# Reading a minibinder's interface with a pyridoxamine 5'-phosphate oxidase domain protein

The starting design is a 94-residue, three-helix minibinder that rests its second and third helices against the target, a pyridoxamine 5'-phosphate oxidase N-terminal domain-containing protein.

Target sequence: MDFQDCIRFANENRACFLATEEGKQPRVRPLGMAFADSTGFFFSTNSAKALYQQLKNNKKIEILFYPTSTEGKPIAKFMRVAGEIEFIEDEALKKKFMEAKPPRKKTGEKGPEVSQLPSPPEGLQSYFFRVYKGEAYFWTPEDNFRESEVERIKF

Starting design: HGNELVSKEQYEEFAAAIQAAADKIVSLVASQAEAGLLTQDALLLKDNINDFQQYVRVVYERGIATQEWFAHAKKLLEDFREAYEEEEEEFRRQ

The predicted pose of the binder on its target:
Amino acid sequence: MDFQDCIRFANENRACFLATEEGKQPRVRPLGMAFADSTGFFFSTNSAKALYQQLKNNKKIEILFYPTSTEGKPIAKFMRVAGEIEFIEDEALKKKFMEAKPPRKKTGEKGPEVSQLPSPPEGLQSYFFRVYKGEAYFWTPEDNFRESEVERIKF
Amino acid sequence: HGNELVSKEQYEEFAAAIQAAADKIVSLVASQAEAGLLTQDALLLKDNINDFQQYVRVVYERGIATQEWFAHAKKLLEDFREAYEEEEEEFRRQ
Repeated sequence: MDFQDCIRFANENRACFLATEEGKQPRVRPLGMAFADSTGFFFSTNSAKALYQQLKNNKKIEILFYPTSTEGKPIAKFMRVAGEIEFIEDEALKKKFMEAKPPRKKTGEKGPEVSQLPSPPEGLQSYFFRVYKGEAYFWTPEDNFRESEVERIKF
Repeated sequence: HGNELVSKEQYEEFAAAIQAAADKIVSLVASQAEAGLLTQDALLLKDNINDFQQYVRVVYERGIATQEWFAHAKKLLEDFREAYEEEEEEFRRQ
């Protein structure tokens, strides 16, 4: 297993759960990943979300990529990523974010999401961030009592 | 002209339109889940329209929903409707 396997799995399972910290309290919510590539896992938020303030105060996060069930079959594998985020200020990376989503079958490059709206005048802004370093691992049922021994993939 | 704020009536009508689209998406997700065919795209669509609904509400309540911004919001709702139709069609083919 290498980081390219992690990138593929993340892009196939973009509906994920993101854990953060707020004043020593763990917080978690579902969050849609925009895409992943060799430079990290890319997301958006906005200044009205508690998530935004939590990320400003602590850059450390964990993600669970947990597949949806297929035809009633149990989940056979999931991936966890523990890492650090950075907010994206670079205009080239912002452009890449806006352009590089998995294609939708009829609507082209990306599905609808609130980050596609222009910022209203004053105070309410979209922010883009990526998980740019950390470690990932895959879990399967065979790993249930050996999880601490599973290979960690650093990036 | 585009700097004028959205009226309460405009917001309420639009909020109702968002809710109607959200109800359809939630119903589709429920149908897919019952069939064991829930897709990542459908889950994202559900989460994203909820985010959209809440974001529009916050922008209106803060008194910063301009007519220009609102035009973009209306276009995005049409994108949600289109995405819903695509996902529903794919589900029917399953």

Binder helix 2 runs from the target's Arg14 and Ala15, past its Lys49, to its Leu124. Helix 3 lies along the target's Pro112, Leu117 and Pro118 and forms salt bridges with its Arg104 and Lys105. All structures and changes in binding here are computed by a model, not measured.

Every mutation is in the binder, and each variant is built on the running best, initially the starting design.

## Helices 2 and 3 and a neighbouring loop

Is the p.Ala73Val variant predicted to bind the target worse?

Result: Yes, far worse. Ala73, in binder helix 3, only grazes target Leu117, and with valine the model cannot place the binder reliably. So slight a contact does not explain the loss. Perhaps the branched side chain crowds the binder's fold or suits the helix less well.

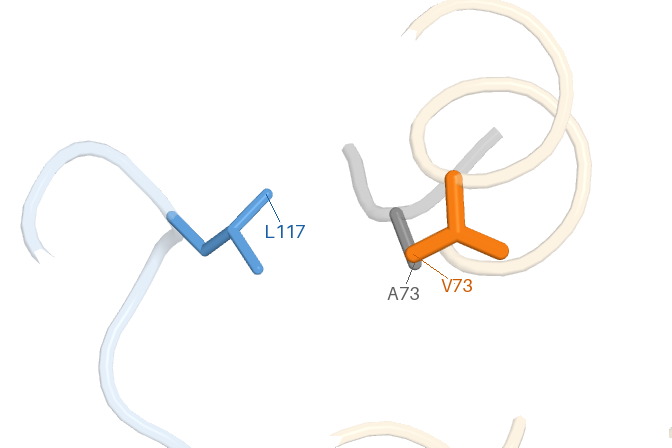
Position 73 in p.Ala73Val, with the old side chain gray, the new one orange and target Leu117 blue. Each close-up shows one of several predicted models, with close polar atoms joined by dashes; a bond that most other predictions lack is treated as absent in the text.

Up, down, or flat: predicted binding after p.Phe52Met, p.Tyr55His and p.Ala83Ile?

Result: Flat. On helix 2, Met52 gives up phenylalanine's contact with target Leu117, while His55 keeps target Val114 and Leu124 but loses Asn46 and Leu117. On helix 3, Ile83 retains target Pro112 and also reaches Arg104. Gains may offset losses, but the separate effects are unknown, and none of these mutations is kept.

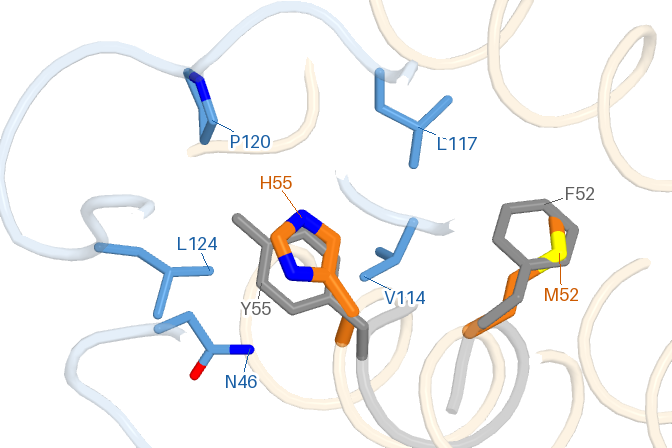
The p.Tyr55His and p.Phe52Met sites, with target Asn46, Val114, Leu117, Pro120 and Leu124.

True or false: compared with the running best, p.Lys46Leu changes predicted binding very little.

Result: True. Neither lysine nor leucine at this helix 2 position makes a lasting contact with the target, which probably explains the tolerance. Binder Trp69 loses its hold on target Pro118 at no evident cost. The starting design remains the running best.

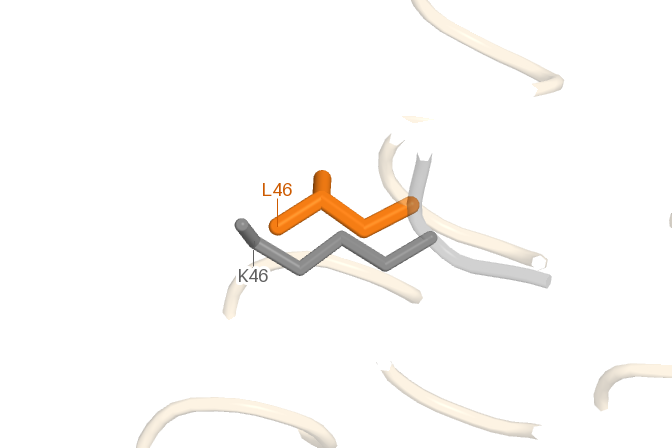
The p.Lys46Leu site, with no target residue near enough to draw.

Is the variant carrying p.Leu44Arg, p.Phe52Tyr and p.Glu86Leu expected to bind worse?

Result: Yes, much worse. Beforehand, binder Leu44 rests on target Arg14 and Ala15, binder Phe52 meets target Leu117, and binder Glu86 pairs with target Arg104. Afterward, no dependable arrangement emerges. Placing a positive charge by an arginine, adding a hydroxyl at a nonpolar contact and removing a salt bridge could each contribute.

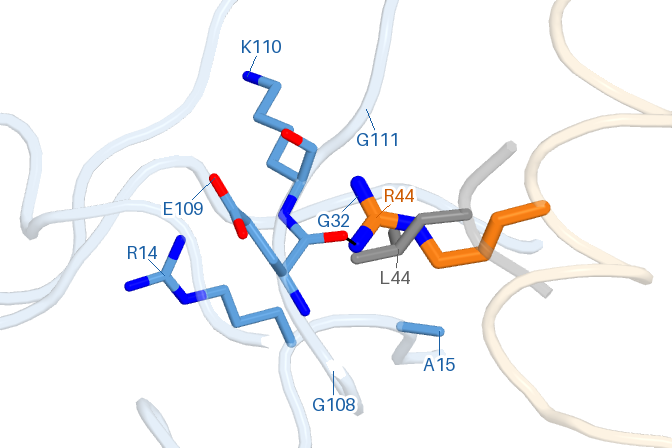
The p.Leu44Arg site, with target Arg14, Ala15, Gly32 and the stretch from Gly108 to Gly111.

Up, down, or flat: modelled binding after p.Leu44Lys alone?

Result: Down, steeply. Leucine gives helix 2 a nonpolar contact with target Arg14 and Ala15, whereas lysine leaves the model without a convincing complex. Its charge is probably costly to bury, especially beside the target's arginine. The same reasoning would fit the preceding variant with Arg44.

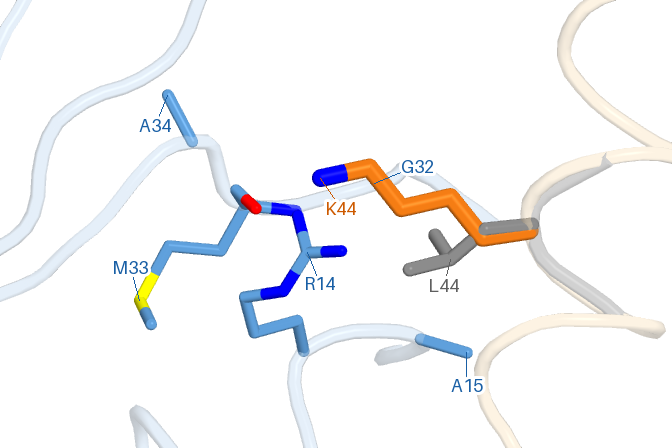
The p.Leu44Lys variant overlaid on the earlier design's pose, with target Arg14, Ala15, Gly32, Met33 and Ala34.

True or false: p.Asp51Lys makes very little difference to predicted binding.

Result: False; predicted binding deteriorates sharply. Asp51 on binder helix 2 forms a salt bridge with target Lys49. With lysine there, the binder has no reliable placement, plausibly because attraction has become repulsion.

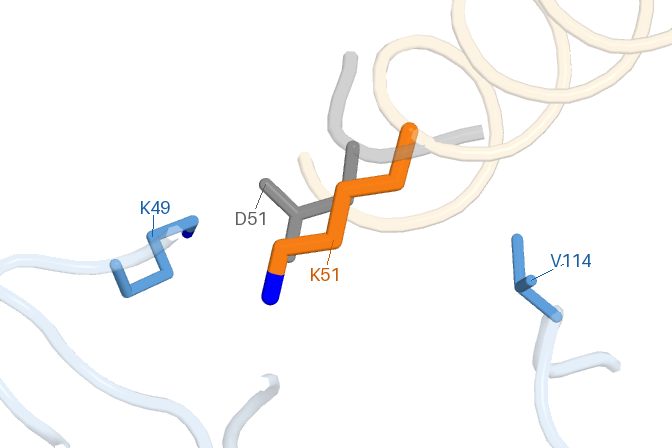
The p.Asp51Lys site beside target Lys49 and Val114.

Is the variant with p.Glu12Gln, p.Leu37Lys and p.Val56Ala going to bind worse in the model?

Result: No, about equally. Binder positions 12 and 56, in helices 1 and 2, have no persistent target contact before or after. In the loop preceding helix 2, Leu37 leans on target Glu71, whereas Lys37 merely brushes that residue and target Ser69. The opposite charges yield no salt bridge, and the starting design is still the running best.

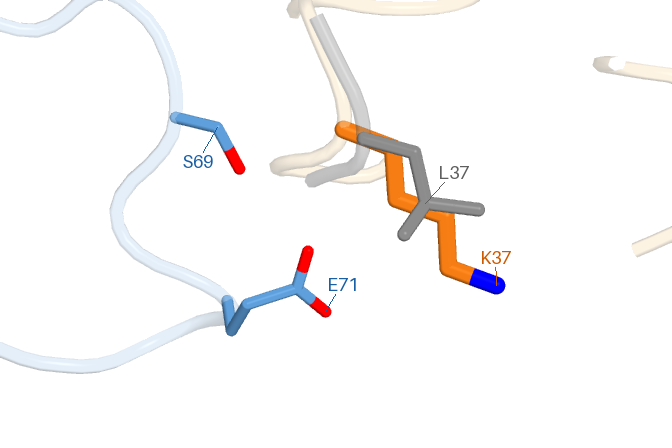
The p.Leu37Lys site beside target Ser69 and Glu71.

## The middle of helix 2 and the loop beyond it

Up, down, or flat: predicted binding after p.Asp47Phe?

Result: Up, by a wide margin. Binder Asp47 scarcely reaches target Pro30, but the phenylalanine ring settles against target Ala15, Pro30 and Leu31. Covering this nonpolar patch with a hydrophobic side chain, in place of a carboxylate that prefers water, is the likely benefit. Binder Asp51 also gains contact with target Val114. This variant becomes the running best.

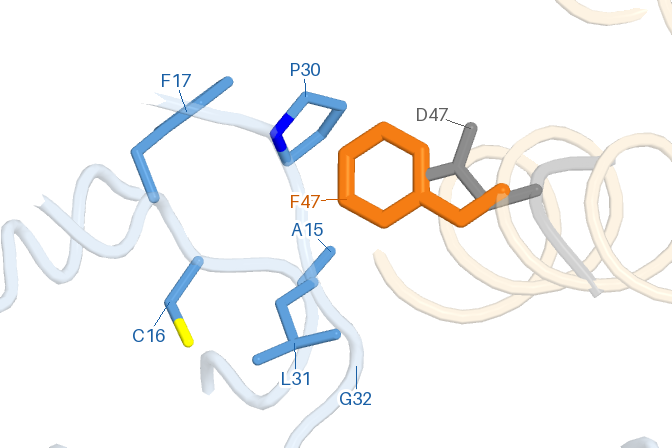
The p.Asp47Phe site, with target Ala15, Cys16, Phe17, Pro30, Leu31 and Gly32.

True or false: compared with the running best, p.Leu37Ile, p.Phe47Ala and p.Asp51Glu together change computed binding very little.

Result: False; computed binding deteriorates greatly. Binder position 37 skims target Ser69 and Glu71 either way, and binder Glu51 preserves aspartate's contacts with target Lys49 and Val114. Ala47, however, loses the target patch that phenylalanine covers. That makes it the leading suspect, although this variant does not isolate it.

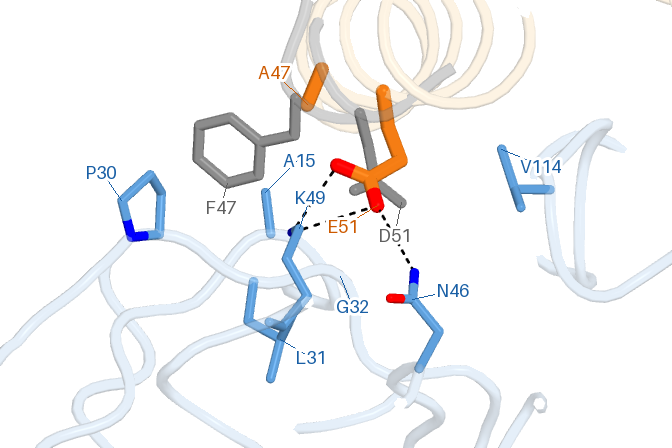
The p.Asp51Glu and p.Phe47Ala sites, with target residues including Ala15, Pro30, Leu31, Lys49 and Val114.

Is the variant combining p.Ala17Glu, p.Asp51Glu and p.Ile64Gly predicted to bind worse?

Result: No, better. Binder Glu51 keeps its contacts with target Lys49 and Val114, and this time the longer side chain also hydrogen bonds to target Asn46. In the loop after helix 2, Gly64 gives up isoleucine's packing against target Pro120 and Leu124, while binder Val59 and Arg62 gain contacts with target Leu124 and Gly123, respectively. Position 17, in helix 1, stays out of the interface. No single mutation can take the credit, and all three join Phe47 in the new running best.

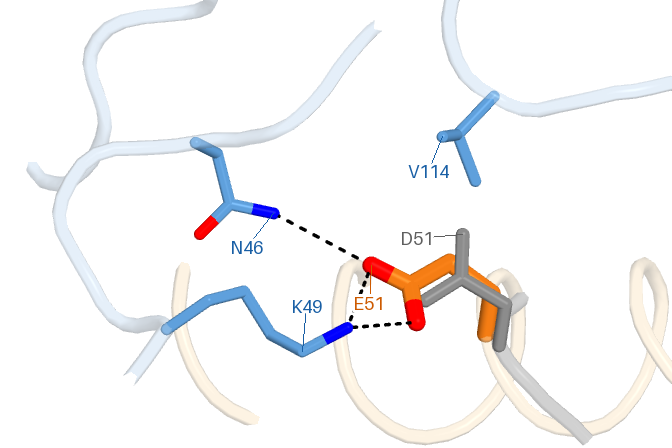
The p.Asp51Glu site, with target Asn46, Lys49 and Val114.

Up, down, or flat: expected binding after p.Gly64Asn?

Result: Down. Binder Gly64 only skims the target loop from Pro120 to Glu122. Asparagine presses on that proline and hydrogen bonds to the backbone of target Glu122, but binder Arg62 loses its packing and backbone hydrogen bond with target Gly123. Glycine's small size or flexibility may let the binder loop fit better, so the added contacts seem a poor trade.

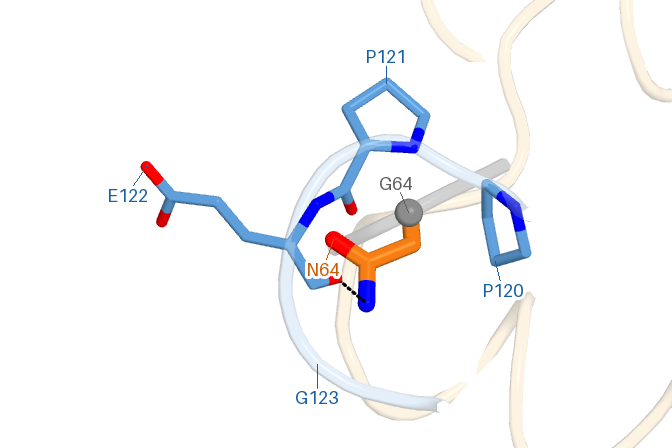
The p.Gly64Asn site, with target Pro120, Pro121, Glu122 and Gly123.

True or false: p.Glu51Arg leaves predicted binding close to that of the running best.

Result: False; predicted binding falls a long way. The salt bridge to target Lys49 and the hydrogen bond to target Asn46 both disappear, and arginine makes only glancing contact with target Pro30, Leu31, Gly32 and Val114. Together with p.Asp51Lys, this suggests that a positive charge is poorly suited to this spot.

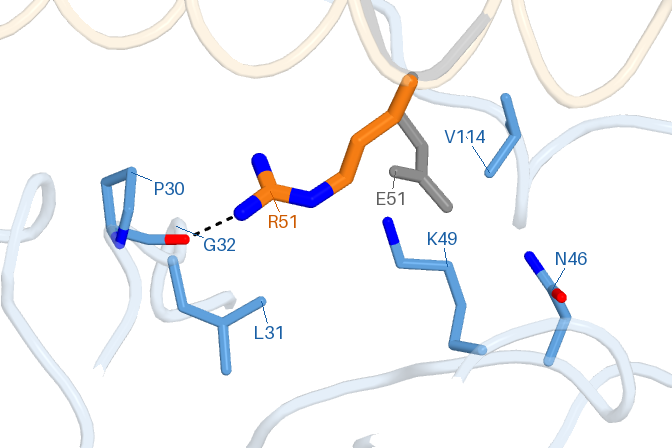
The p.Glu51Arg site, with target Pro30, Leu31, Gly32, Asn46, Lys49 and Val114.

Is the p.Phe47Leu variant expected to bind the target worse?

Result: No, about equally. Leucine loses the ring's contact with target Ala15 but still covers target Pro30 and Leu31. The patch apparently needs hydrophobic bulk more than an aromatic ring. The running best keeps Phe47.

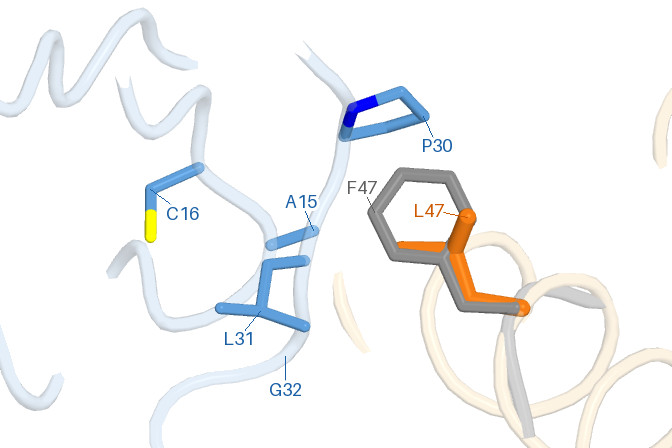
The p.Phe47Leu site, with target Ala15, Cys16, Pro30, Leu31 and Gly32.

Up, down, or flat: modelled binding after p.Glu51Gln, p.Tyr55Ala and p.Glu89Asp?

Result: Down, heavily. Binder Gln51 offers target Lys49 a hydrogen bond in place of a salt bridge and loses target Asn46 and Val114. Binder Ala55 still meets target Val114, but lacks tyrosine's packing against target Leu117 and Leu124 and its hydrogen bond to target Ser126. On helix 3, the shorter Asp89 no longer forms a salt bridge with target Lys106. Each mutation removes something, so the blame cannot be assigned to one.

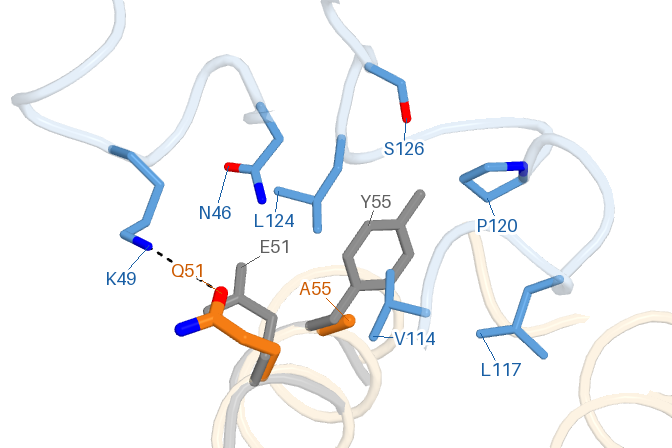
The p.Tyr55Ala and p.Glu51Gln sites, with target residues including Asn46, Lys49, Val114, Leu117, Leu124 and Ser126.

True or false: compared with the running best, p.Phe47Ile changes predicted binding very little.

Result: True. Isoleucine holds on to target Ala15 and Leu31 while letting go of Pro30, and binder Glu51 loses its hydrogen bond to target Asn46. A sizeable nonpolar side chain again seems sufficient, and that hydrogen bond appears dispensable here. Phe47 stays.

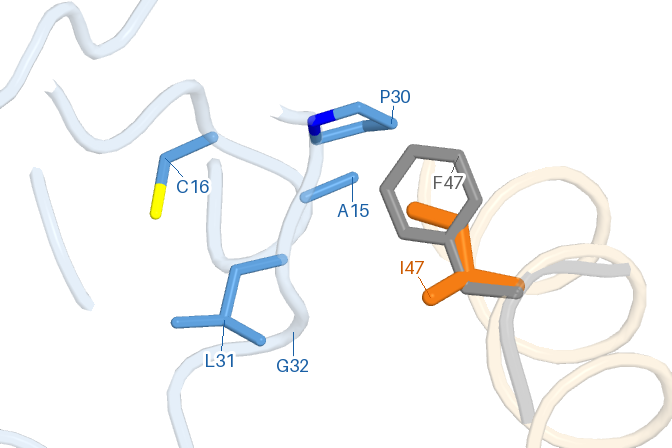
The p.Phe47Ile site, with target Ala15, Cys16, Pro30, Leu31 and Gly32.

Is the p.Gly64Arg variant predicted to bind the target worse?

Result: Yes, worse. Where glycine hardly touches, arginine lies against target Pro120 and Glu122 and hydrogen bonds to the latter's backbone. Binder Arg62 picks up target Leu124 but loses its grip on target Gly123. That loss also accompanies asparagine, which supports the idea that a side chain at binder position 64 disturbs the local fit.

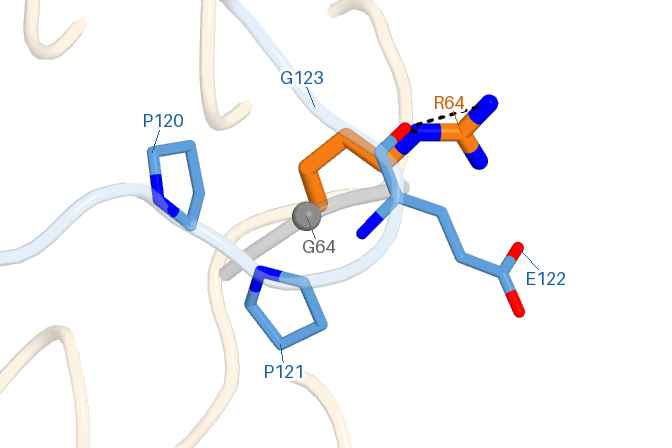
The p.Gly64Arg site, with target Pro120, Pro121, Glu122 and Gly123.

## The interface as a whole

The best design overall carries p.Ala17Glu, p.Asp47Phe, p.Asp51Glu and p.Ile64Gly. It is predicted to bind far better than the starting design, and its interface is modelled with confidence.

Its sequence: HGNELVSKEQYEEFAAEIQAAADKIVSLVASQAEAGLLTQDALLLKFNINEFQQYVRVVYERGGATQEWFAHAKKLLEDFREAYEEEEEEFRRQ

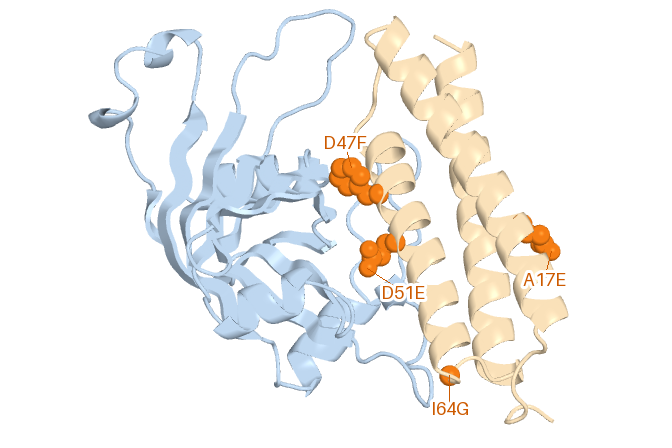
The whole final complex, with the target pale blue, the binder pale orange and side chains that differ from the start as orange spheres.

The predictions favor a binder anchored by helix 2. The clearest gain comes from a large hydrophobic side chain at binder position 47, facing target Ala15, Pro30 and Leu31, where phenylalanine, leucine and isoleucine serve about equally. They also favor an acid at binder position 51 opposite target Lys49, and leucine at 44 against target Arg14 and Ala15. A ring at binder position 55, reaching target Leu124, looks useful, although that evidence comes only from combined mutations.

In the following loop, the predictions favor glycine at 64 over asparagine or arginine, probably because it lets binder Arg62 reach target Gly123. Helix 3 supplies nonpolar contacts with target Pro112, Leu117 and Pro118 and acidic partners for target Arg104 and Lys106, though their individual contributions are untested.

The changes to avoid in the binder, according to the model, are a positive charge at 44 or 51, valine in place of Ala73 and, less certainly, trimming 47 or 55 to alanine.